# Fitting a nanobody to a PilZ domain

How do you cover a patch of greasy side chains when charged groups lie in it and around it? Burying hydrocarbon is favorable, but a charge that loses its water needs a new partner. That was the problem posed by our target, a PilZ domain-containing protein from unclassified Candidatus Omnitrophota. All structures and outcomes here were computed, and none was checked by experiment.

The target was: MWAGIDRRKFPRVNYKCLIYIKTKDSAKTISTDTENIGVGGICVILDEDLGLFRGVNVELSVGEGENSSIKCSGTVVWVVKKRPVRERTAMRYDTGIEFVDIAPEGKEIISEIVENQLKQTDL

The starting nanobody was: QVQLVETGGGLVQPGGSLRLSCTASGFIFDALAVTWYRQAPGKQRELVAVIIIKINITNYTDSVRGRFTISRDNTKNMVYLQMNSLKPEDTAVYYCNVFLGGSWGQGTQVTVSS

Computed backbone of the complex, before any changes:
């Protein structure tokens, strides 16, 4: 066990945030909730494989009660097939999207979310 | 903020090899993944390789598959990019990134020139 590990060096939180994902080659927009969010990217579970190394456009709706969104480009850095939940037919894909050009203002907003969640839910 | 340090770049002839190293101010093994990107002058930054730390799975962009190998050394808190059979089109600044880390390092220059 790593006593004294500083989580803020690689901070991420379990956080459900509405996200819209649009691949650069398609008019299709995927709407879902994140599994994890950090200042450099997101983890989501999708019912389709977006394509490893594929470029995407991402919009995150953050800030309850305020009309805030963060838009940036991202790259699909992993796609891991997950076993379907029992009695379900759809495949699920654990997908990591790394932000490529997120603006400093967006980073600050996410950083505040991460810090607040770490204070409220854990040590 | 996470501080990232890339090292190991240099000038090599076509067909040569280099090994790049990536470390961070925190333990890389707490990360979900470590990526390598490169950016050539006048071009967009492109993802080259990824290692998913927890399950030790690697993936590569097509232009480097079979020539580059991403690996890790848990005891040294390092991730490496072994680059073999280098070509002039591999000339770029190479950056590592820790997934969800939010910071980019200064990168390390790789120049492949005859």
């Amino acid at each position: 066990m790593w006593a004294g590990i500083d989580r803020r060096k690689f901070p991420r939180v379990n956080y459900k945030c509405l996200i819209y994902i649009k691949t650069k080659d398609s008019a299709k927009t995927i709407s879902t909730d994140t599994e994890n969010i950090g200042v450099g990217g997101i983890c989501v579970i999708l019912d389709e494989d977006l394509g490893l190394f594929r470029g995407v456009n991402v919009e995150l709706s953050v800030g309850e009660g305020e009309n805030s969104s963060i838009k940036c480009s991202g790259t699909v850095v992993w796609v891991v097939k997950k076993r379907p939940v029992r009695e379900r037919t759809a495949m699920r894909y654990d997908t990591g999207i790394e932000f490529v050009d997120i603006a400093p203002e967006g980073k600050e907003i996410i950083s505040e979310i991460v810090e607040n969640q770490l204070k409220q839910t854990d040590l | 903020q996470v501080q990232l340090v890339e090292t190991g770049g240099g000038l090599v002839q076509p067909g040569g090899s280099l090994r790049l190293s990536c470390t961070a101010s925190g333990f890389i093994f707490d990360a979900l993944a470590v990526t390598w990107y490169r950016q050539a002058p006048g071009k967009q930054r492109e993802l080259v390789a990824v290692i998913i730390i927890k399950i030790n799975i690697t993936n590569y962009t097509d232009s480097v598959r079979g020539r580059f190998t991403i690996s890790r050394d848990n005891t040294k808190n390092m991730v490496y990019l072994q680059m073999n059979s280098l070509k002039p089109e591999d000339t770029a600044v190479y950056y590592c990134n820790v997934f969800l880390g939010g910071s980019w390092g200064q990168g390390t220059q790789v120049t492949v020139s005859s």

Residues are numbered sequentially along each chain, without an antibody numbering scheme. Each trial altered the template, meaning the best design so far, and was compared with it.

1. Asn59→Asp with Phe99→Leu made the nanobody far less likely to bind, by the model. In CDR3, Phe99 had rested on the target's sheet, against Cys43, Val77, Trp78 and Gly96 through Glu98, while Asn59 in CDR2 had met target Leu52 and Phe53. The variant could not be placed reliably, and neither substitution could be blamed alone.

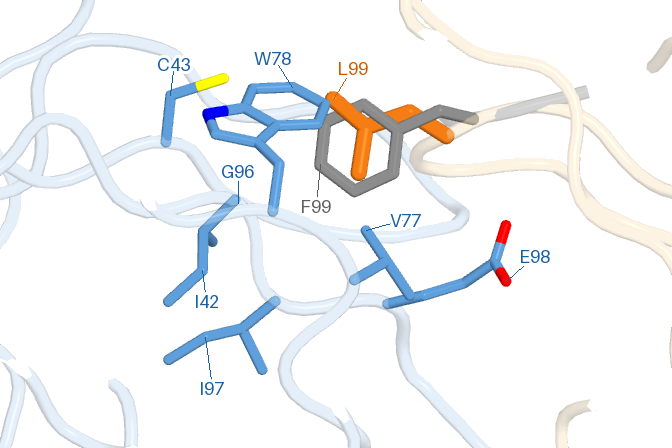
Phe99→Leu is overlaid on the template's pose, with the old side chain gray, the new one orange, and target residues including Val77, Trp78 and Glu98 blue. Each close-up shows one of several predicted models, with close polar atoms joined by dashes; the text goes by what most predictions agree on, which may be fewer bonds.

2. With Phe27→Glu, Ile28→Leu and Phe99→Leu, the modelled interaction got much weaker. Again no dependable pose emerged. In CDR1, Phe27 had only grazed target Phe10 and Ile28 had no lasting contact, so suspicion fell on the loss of the ring at 99.

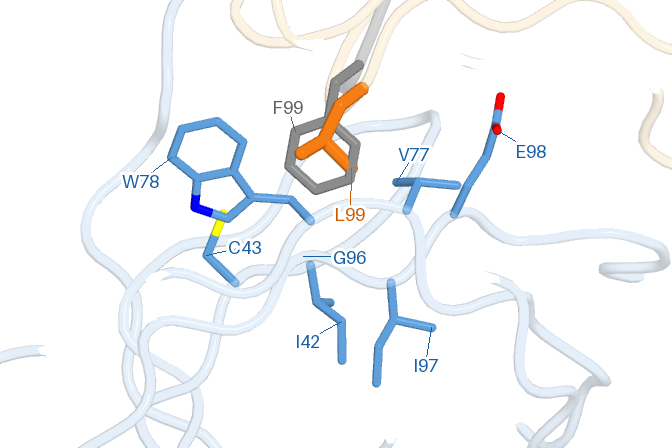
Phe99→Leu is shown with target Cys43, Val77, Trp78 and Glu98.

3. Asp30→Gln, Val50→Phe and Phe99→Tyr gave a design predicted to bind more weakly. Asp30 had brushed target Ile5 and Phe10, and Val50 had sat against target Phe53 and Val77. Added bulk at 50 or a hydroxyl at 99 may have fitted poorly, but the pose was too uncertain to tell.

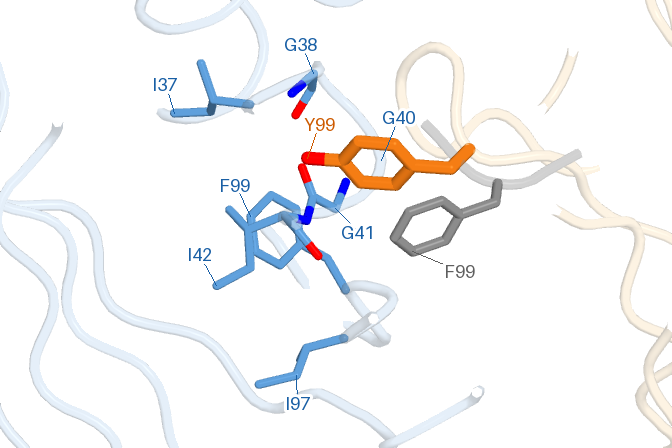
Phe99→Tyr is overlaid on the template's pose near target Gly40, Gly41 and Ile97.

4. The modelled interaction got stronger with Thr58→Ile, Leu100→Gly and Gly101→Asn, and this became the template. Leu100 had leaned on target Arg12 and Gly41, whereas Gly100 and Asn101 only skimmed the region around target Val39 and Gly40. Position 58 stayed out of steady contact, and binder Ala31 gained packing against target Phe10. Perhaps removing the leucine let the loops settle more comfortably.

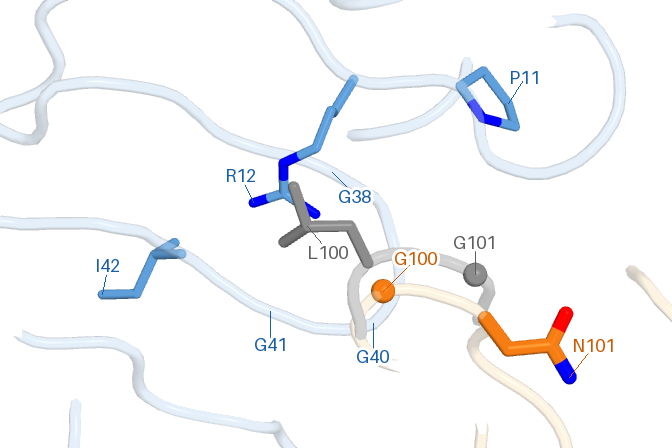
Leu100→Gly and Gly101→Asn appear beside target Arg12, Gly40 and Gly41.

5. Lys54→Phe with Ile57→Glu was predicted to bind more tightly, and both substitutions were carried forward. The lysine had found no regular partner, but the phenylalanine lay against target Trp78 and Val80, a nonpolar surface suited to a ring. Binder Asn101 also reached target Phe10. Position 57 made no stable contact either way, so Phe54 was the likelier contributor, although it was not tested alone.

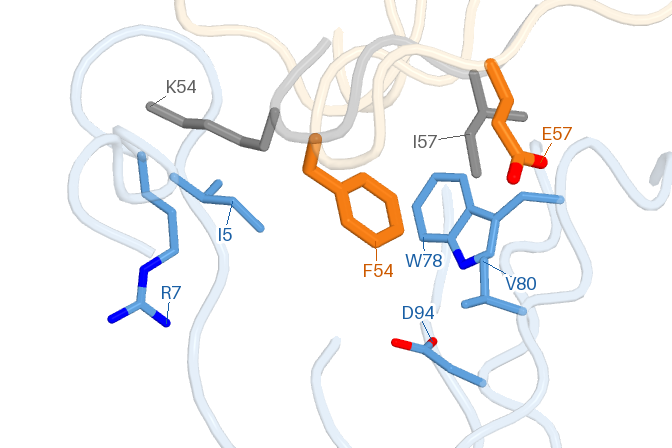
Lys54→Phe and Ile57→Glu are shown with target Ile5, Trp78 and Val80.

6. Asp30→Asn and Ile52→Leu left predicted binding about the same, and the template stood. Asp30 had formed a salt bridge with target Arg8 while sitting near the like charge of target Asp6. Asparagine gave up both attraction and repulsion, which may have cancelled. Leu52 still met target Trp78, while binder Val2 gained target Lys9 and binder Phe54 lost target Val80.

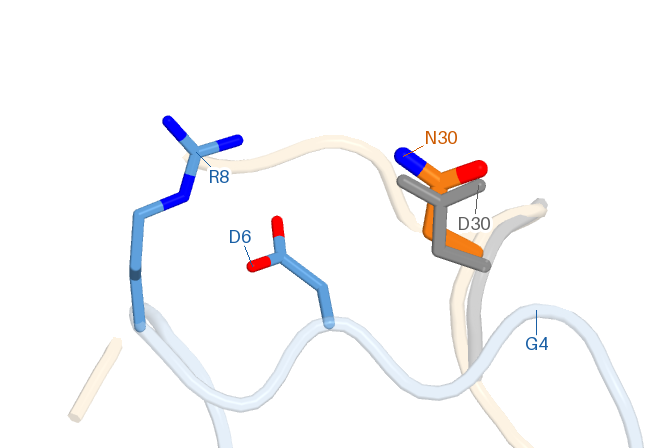
Asp30→Asn appears near target Gly4, Asp6 and Arg8.

7. After Thr35→Ser and Ile52→Phe, the nanobody was less likely to bind, by the model. Serine kept the hydrogen bond to target Glu98 but lost the packing against target Val77. Phe52 covered target Trp78 and Val80 while binder Phe54 lost both, suggesting that the rings competed for one surface. Binder Trp104 also lost its hydrogen bond to the backbone of target Val100.

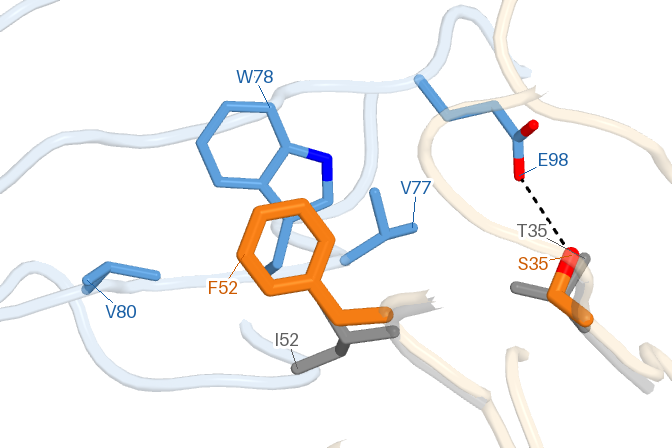
Ile52→Phe and Thr35→Ser are shown with target Val77, Trp78, Val80 and Glu98.

8. Thr35→Tyr with Phe99→Ser made the modelled interaction far weaker, leaving no trustworthy pose. Both original residues had touched target Val77 and Glu98. Serine probably left that part of the sheet uncovered, and tyrosine may have been too large for the threonine's place.

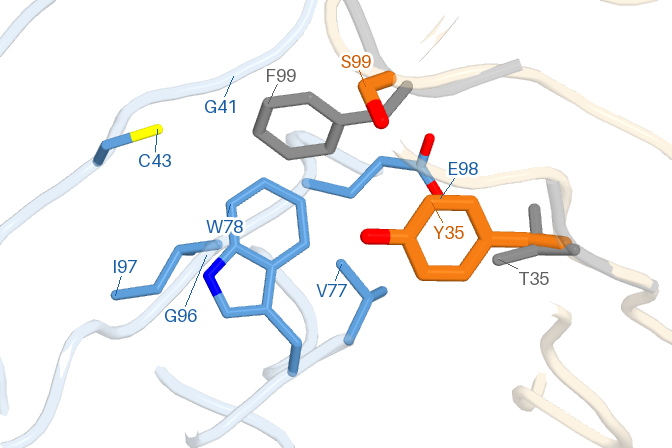
Phe99→Ser and Thr35→Tyr are overlaid on the template's pose by target Val77, Trp78 and Glu98.

9. The design with Leu32→Ile and Phe99→Ile was predicted to bind much more weakly. Position 32 still touched target Ile5 and Trp78. Ile99 retained target Trp78 and Glu98 but lost Gly41, Cys43, Val77, Gly96 and Ile97. Hydrophobicity alone apparently could not replace the reach of a flat ring.

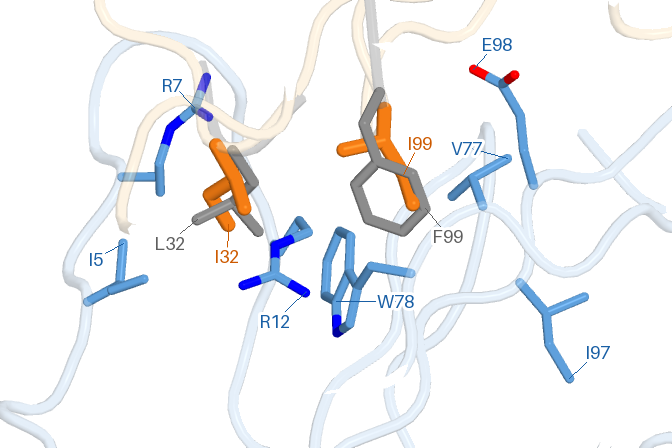
Phe99→Ile and Leu32→Ile appear with target Ile5, Trp78 and Glu98.

10. Phe54→Lys and Gly100→Leu, both returns to starting residues, weakened the modelled interaction. Lys54 left target Trp78 and Val80 for the target's N-terminus. Leu100 regained target Arg12 and Gly41 and made a backbone hydrogen bond with Gly40, yet binder Leu32 and Ala33 came away from target Trp78. The new contacts seemingly did not repay the loss of packing on that tryptophan.

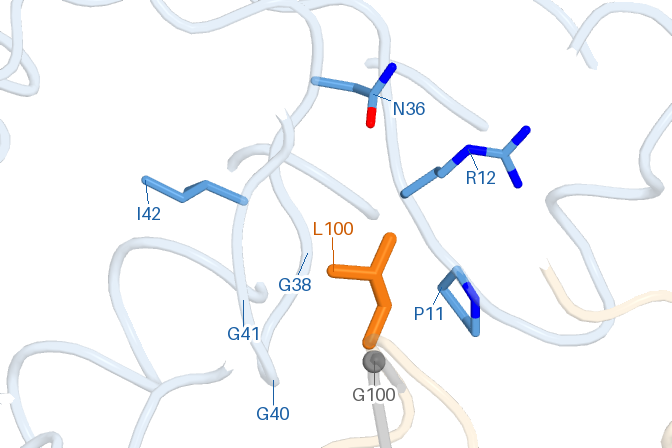
Gly100→Leu is shown beside target Arg12, Gly40 and Gly41.

11. By the model, Ile55→Leu with Phe99→Ile made binding far less likely. Leu55 sat more firmly against target Val80 than the isoleucine had, but Ile99 again held only target Trp78 and Glu98, and binder Asn101 lost target Phe10. The resemblance to trial 9 pointed to position 99.

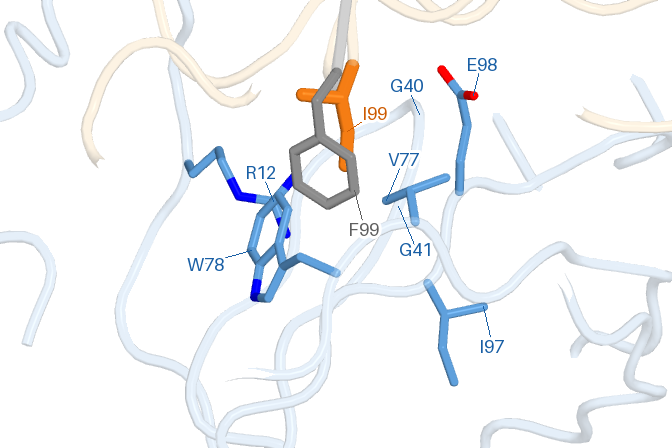
Phe99→Ile appears with target Gly41, Val77, Trp78 and Glu98.

12. Asp30→Glu and Phe99→Leu led to weaker predicted binding. Glu30 exchanged target Asp6 and Arg8 for Gly4 and Ile5, hydrogen bonding to the latter's backbone. Leu99 had the same reduced footprint as isoleucine. The setback was milder than in trials 1 and 2, but the template and accompanying substitutions differed.

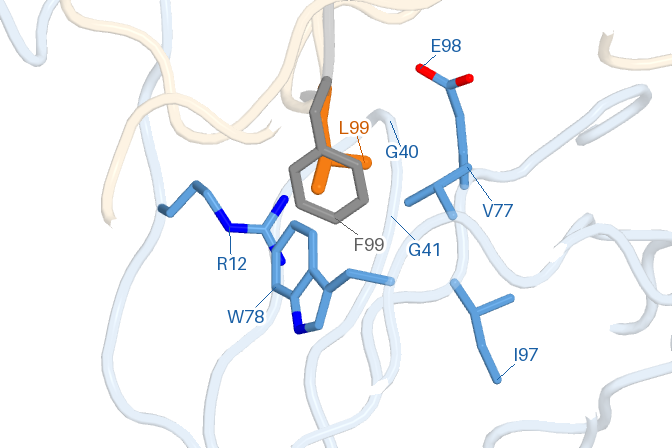
Phe99→Leu is shown with target Gly41, Val77, Trp78 and Glu98.

13. With Leu32→Glu and Gly102→Arg, the nanobody was predicted to bind more tightly and became the template. Glu32 kept the packing against target Ile5 and Trp78 and added salt bridges to Arg7 and Arg12. Arg102 preserved the backbone hydrogen bond to target Lys107, lay along Val39 and Lys107, paired with Glu108 and hydrogen bonded to Ser111. Binder Gln1, Phe27 and Asp30 gained backbone hydrogen bonds to the target's N-terminal loop, though binder Ala33, Thr35 and Phe99 lost some packing. Matching charges plausibly helped, but the two substitutions' shares could not be separated.

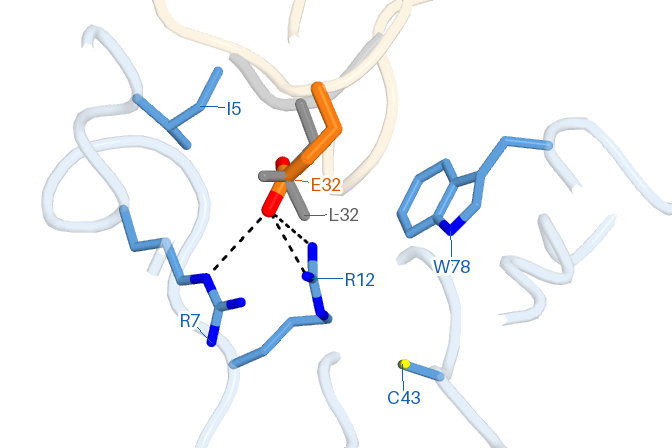
Leu32→Glu appears among target Ile5, Arg7, Arg12 and Trp78.

14. Ala31→Arg, Glu32→Ile and Val50→Pro made the modelled interaction much weaker. Without a credible pose, the reasons remained guesses. Isoleucine could not keep the glutamate's salt bridges, arginine put bulk and positive charge where alanine had met target Phe10, and proline may have distorted the strand facing target Phe53.

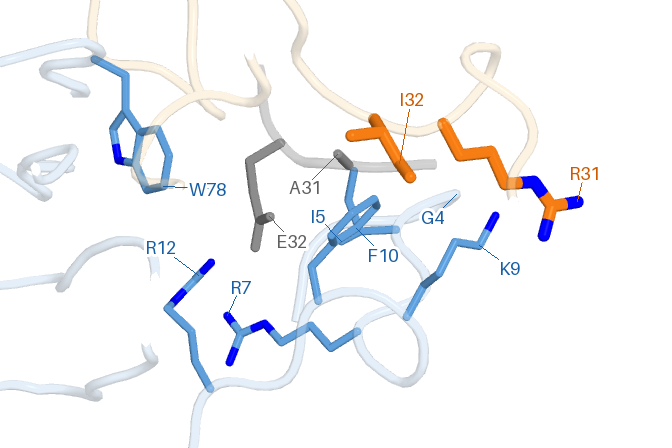
Glu32→Ile and Ala31→Arg are overlaid on the template's pose near target Arg7, Phe10 and Arg12.

15. Thr35→Tyr with Gly100→Met left the design far less likely to bind, by the model. Both original residues had touched the target only lightly, Thr35 near its Val77 and Glu98, and Gly100 near its Val39 and Gly40. The variant's placement was unresolved, but crowding seemed plausible, since light contact need not mean spare room.

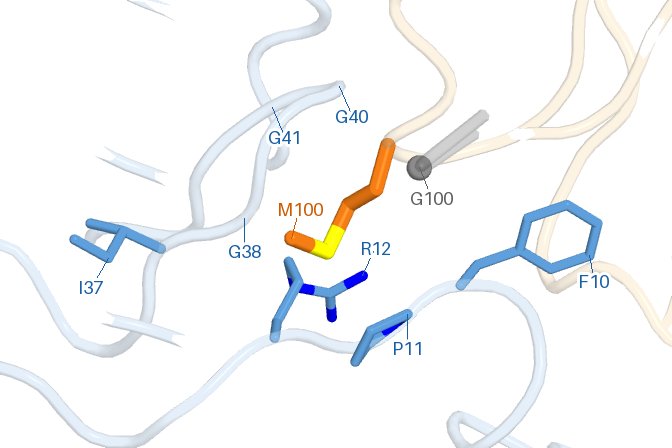
Gly100→Met is overlaid on the template's pose near target Phe10, Arg12 and Gly40.

16. Predicted binding became much weaker with Asn97→Ser and Arg102→His. Ser97 kept the hydrogen bond to target Glu98 but no longer packed against it. Histidine, shorter and mostly neutral, held target Val39 and Lys107 but lost Glu108 and Ser111. The backbone hydrogen bonds gained in trial 13 also disappeared, although binder Ala33 and Phe99 recovered some packing.

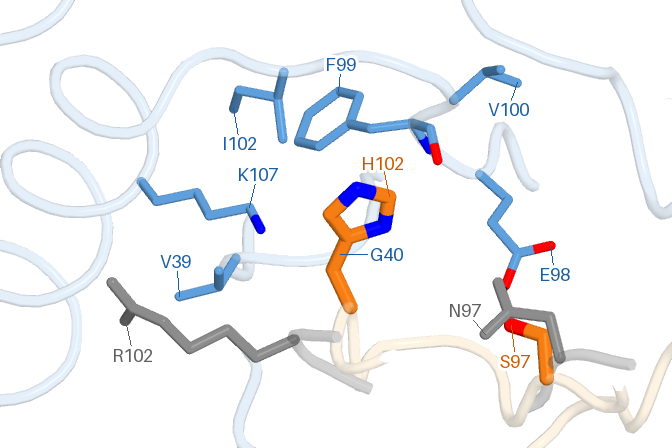
Arg102→His and Asn97→Ser are shown with target Val39, Glu98 and Lys107.

The best design was therefore that of trial 13, predicted to bind far more tightly than the start. It carried Leu32→Glu, Lys54→Phe, Ile57→Glu, Thr58→Ile, Leu100→Gly, Gly101→Asn and Gly102→Arg.

Its sequence was: QVQLVETGGGLVQPGGSLRLSCTASGFIFDAEAVTWYRQAPGKQRELVAVIIIFINEINYTDSVRGRFTISRDNTKNMVYLQMNSLKPEDTAVYYCNVFGNRSWGQGTQVTVSS

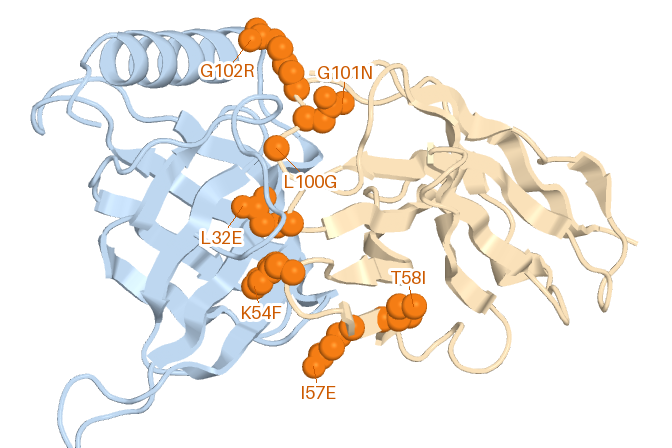
The final complex is shown with the target pale blue, the binder pale orange, and side chains that differ from the start as orange spheres.

So what did this target want? On its sheet, the predictions favored phenylalanine at binder position 99, over target Val77, Trp78 and Gly96 through Glu98, and another at 54, against target Trp78 and Val80. Binder Tyr37 and Asn97 supplied hydrogen bonds to target Glu98, while binder Leu47, Val50, Asn59 and Thr61 surrounded target Phe53. At the edges, the favored design paired long, charged side chains with their opposites: Glu32 with target Arg7 and Arg12, and Arg102 with target Glu108.

The predictions also favored keeping binder Gly100, Thr35 and an aliphatic residue at 52. They disfavored designs that replaced Phe99, enlarged positions 35 or 100, put a ring at 52 beside Phe54, or removed the charge at 32 or 102. Because substitutions always came in groups, each of these preferences remained an inference, with the most repeated support for Phe99.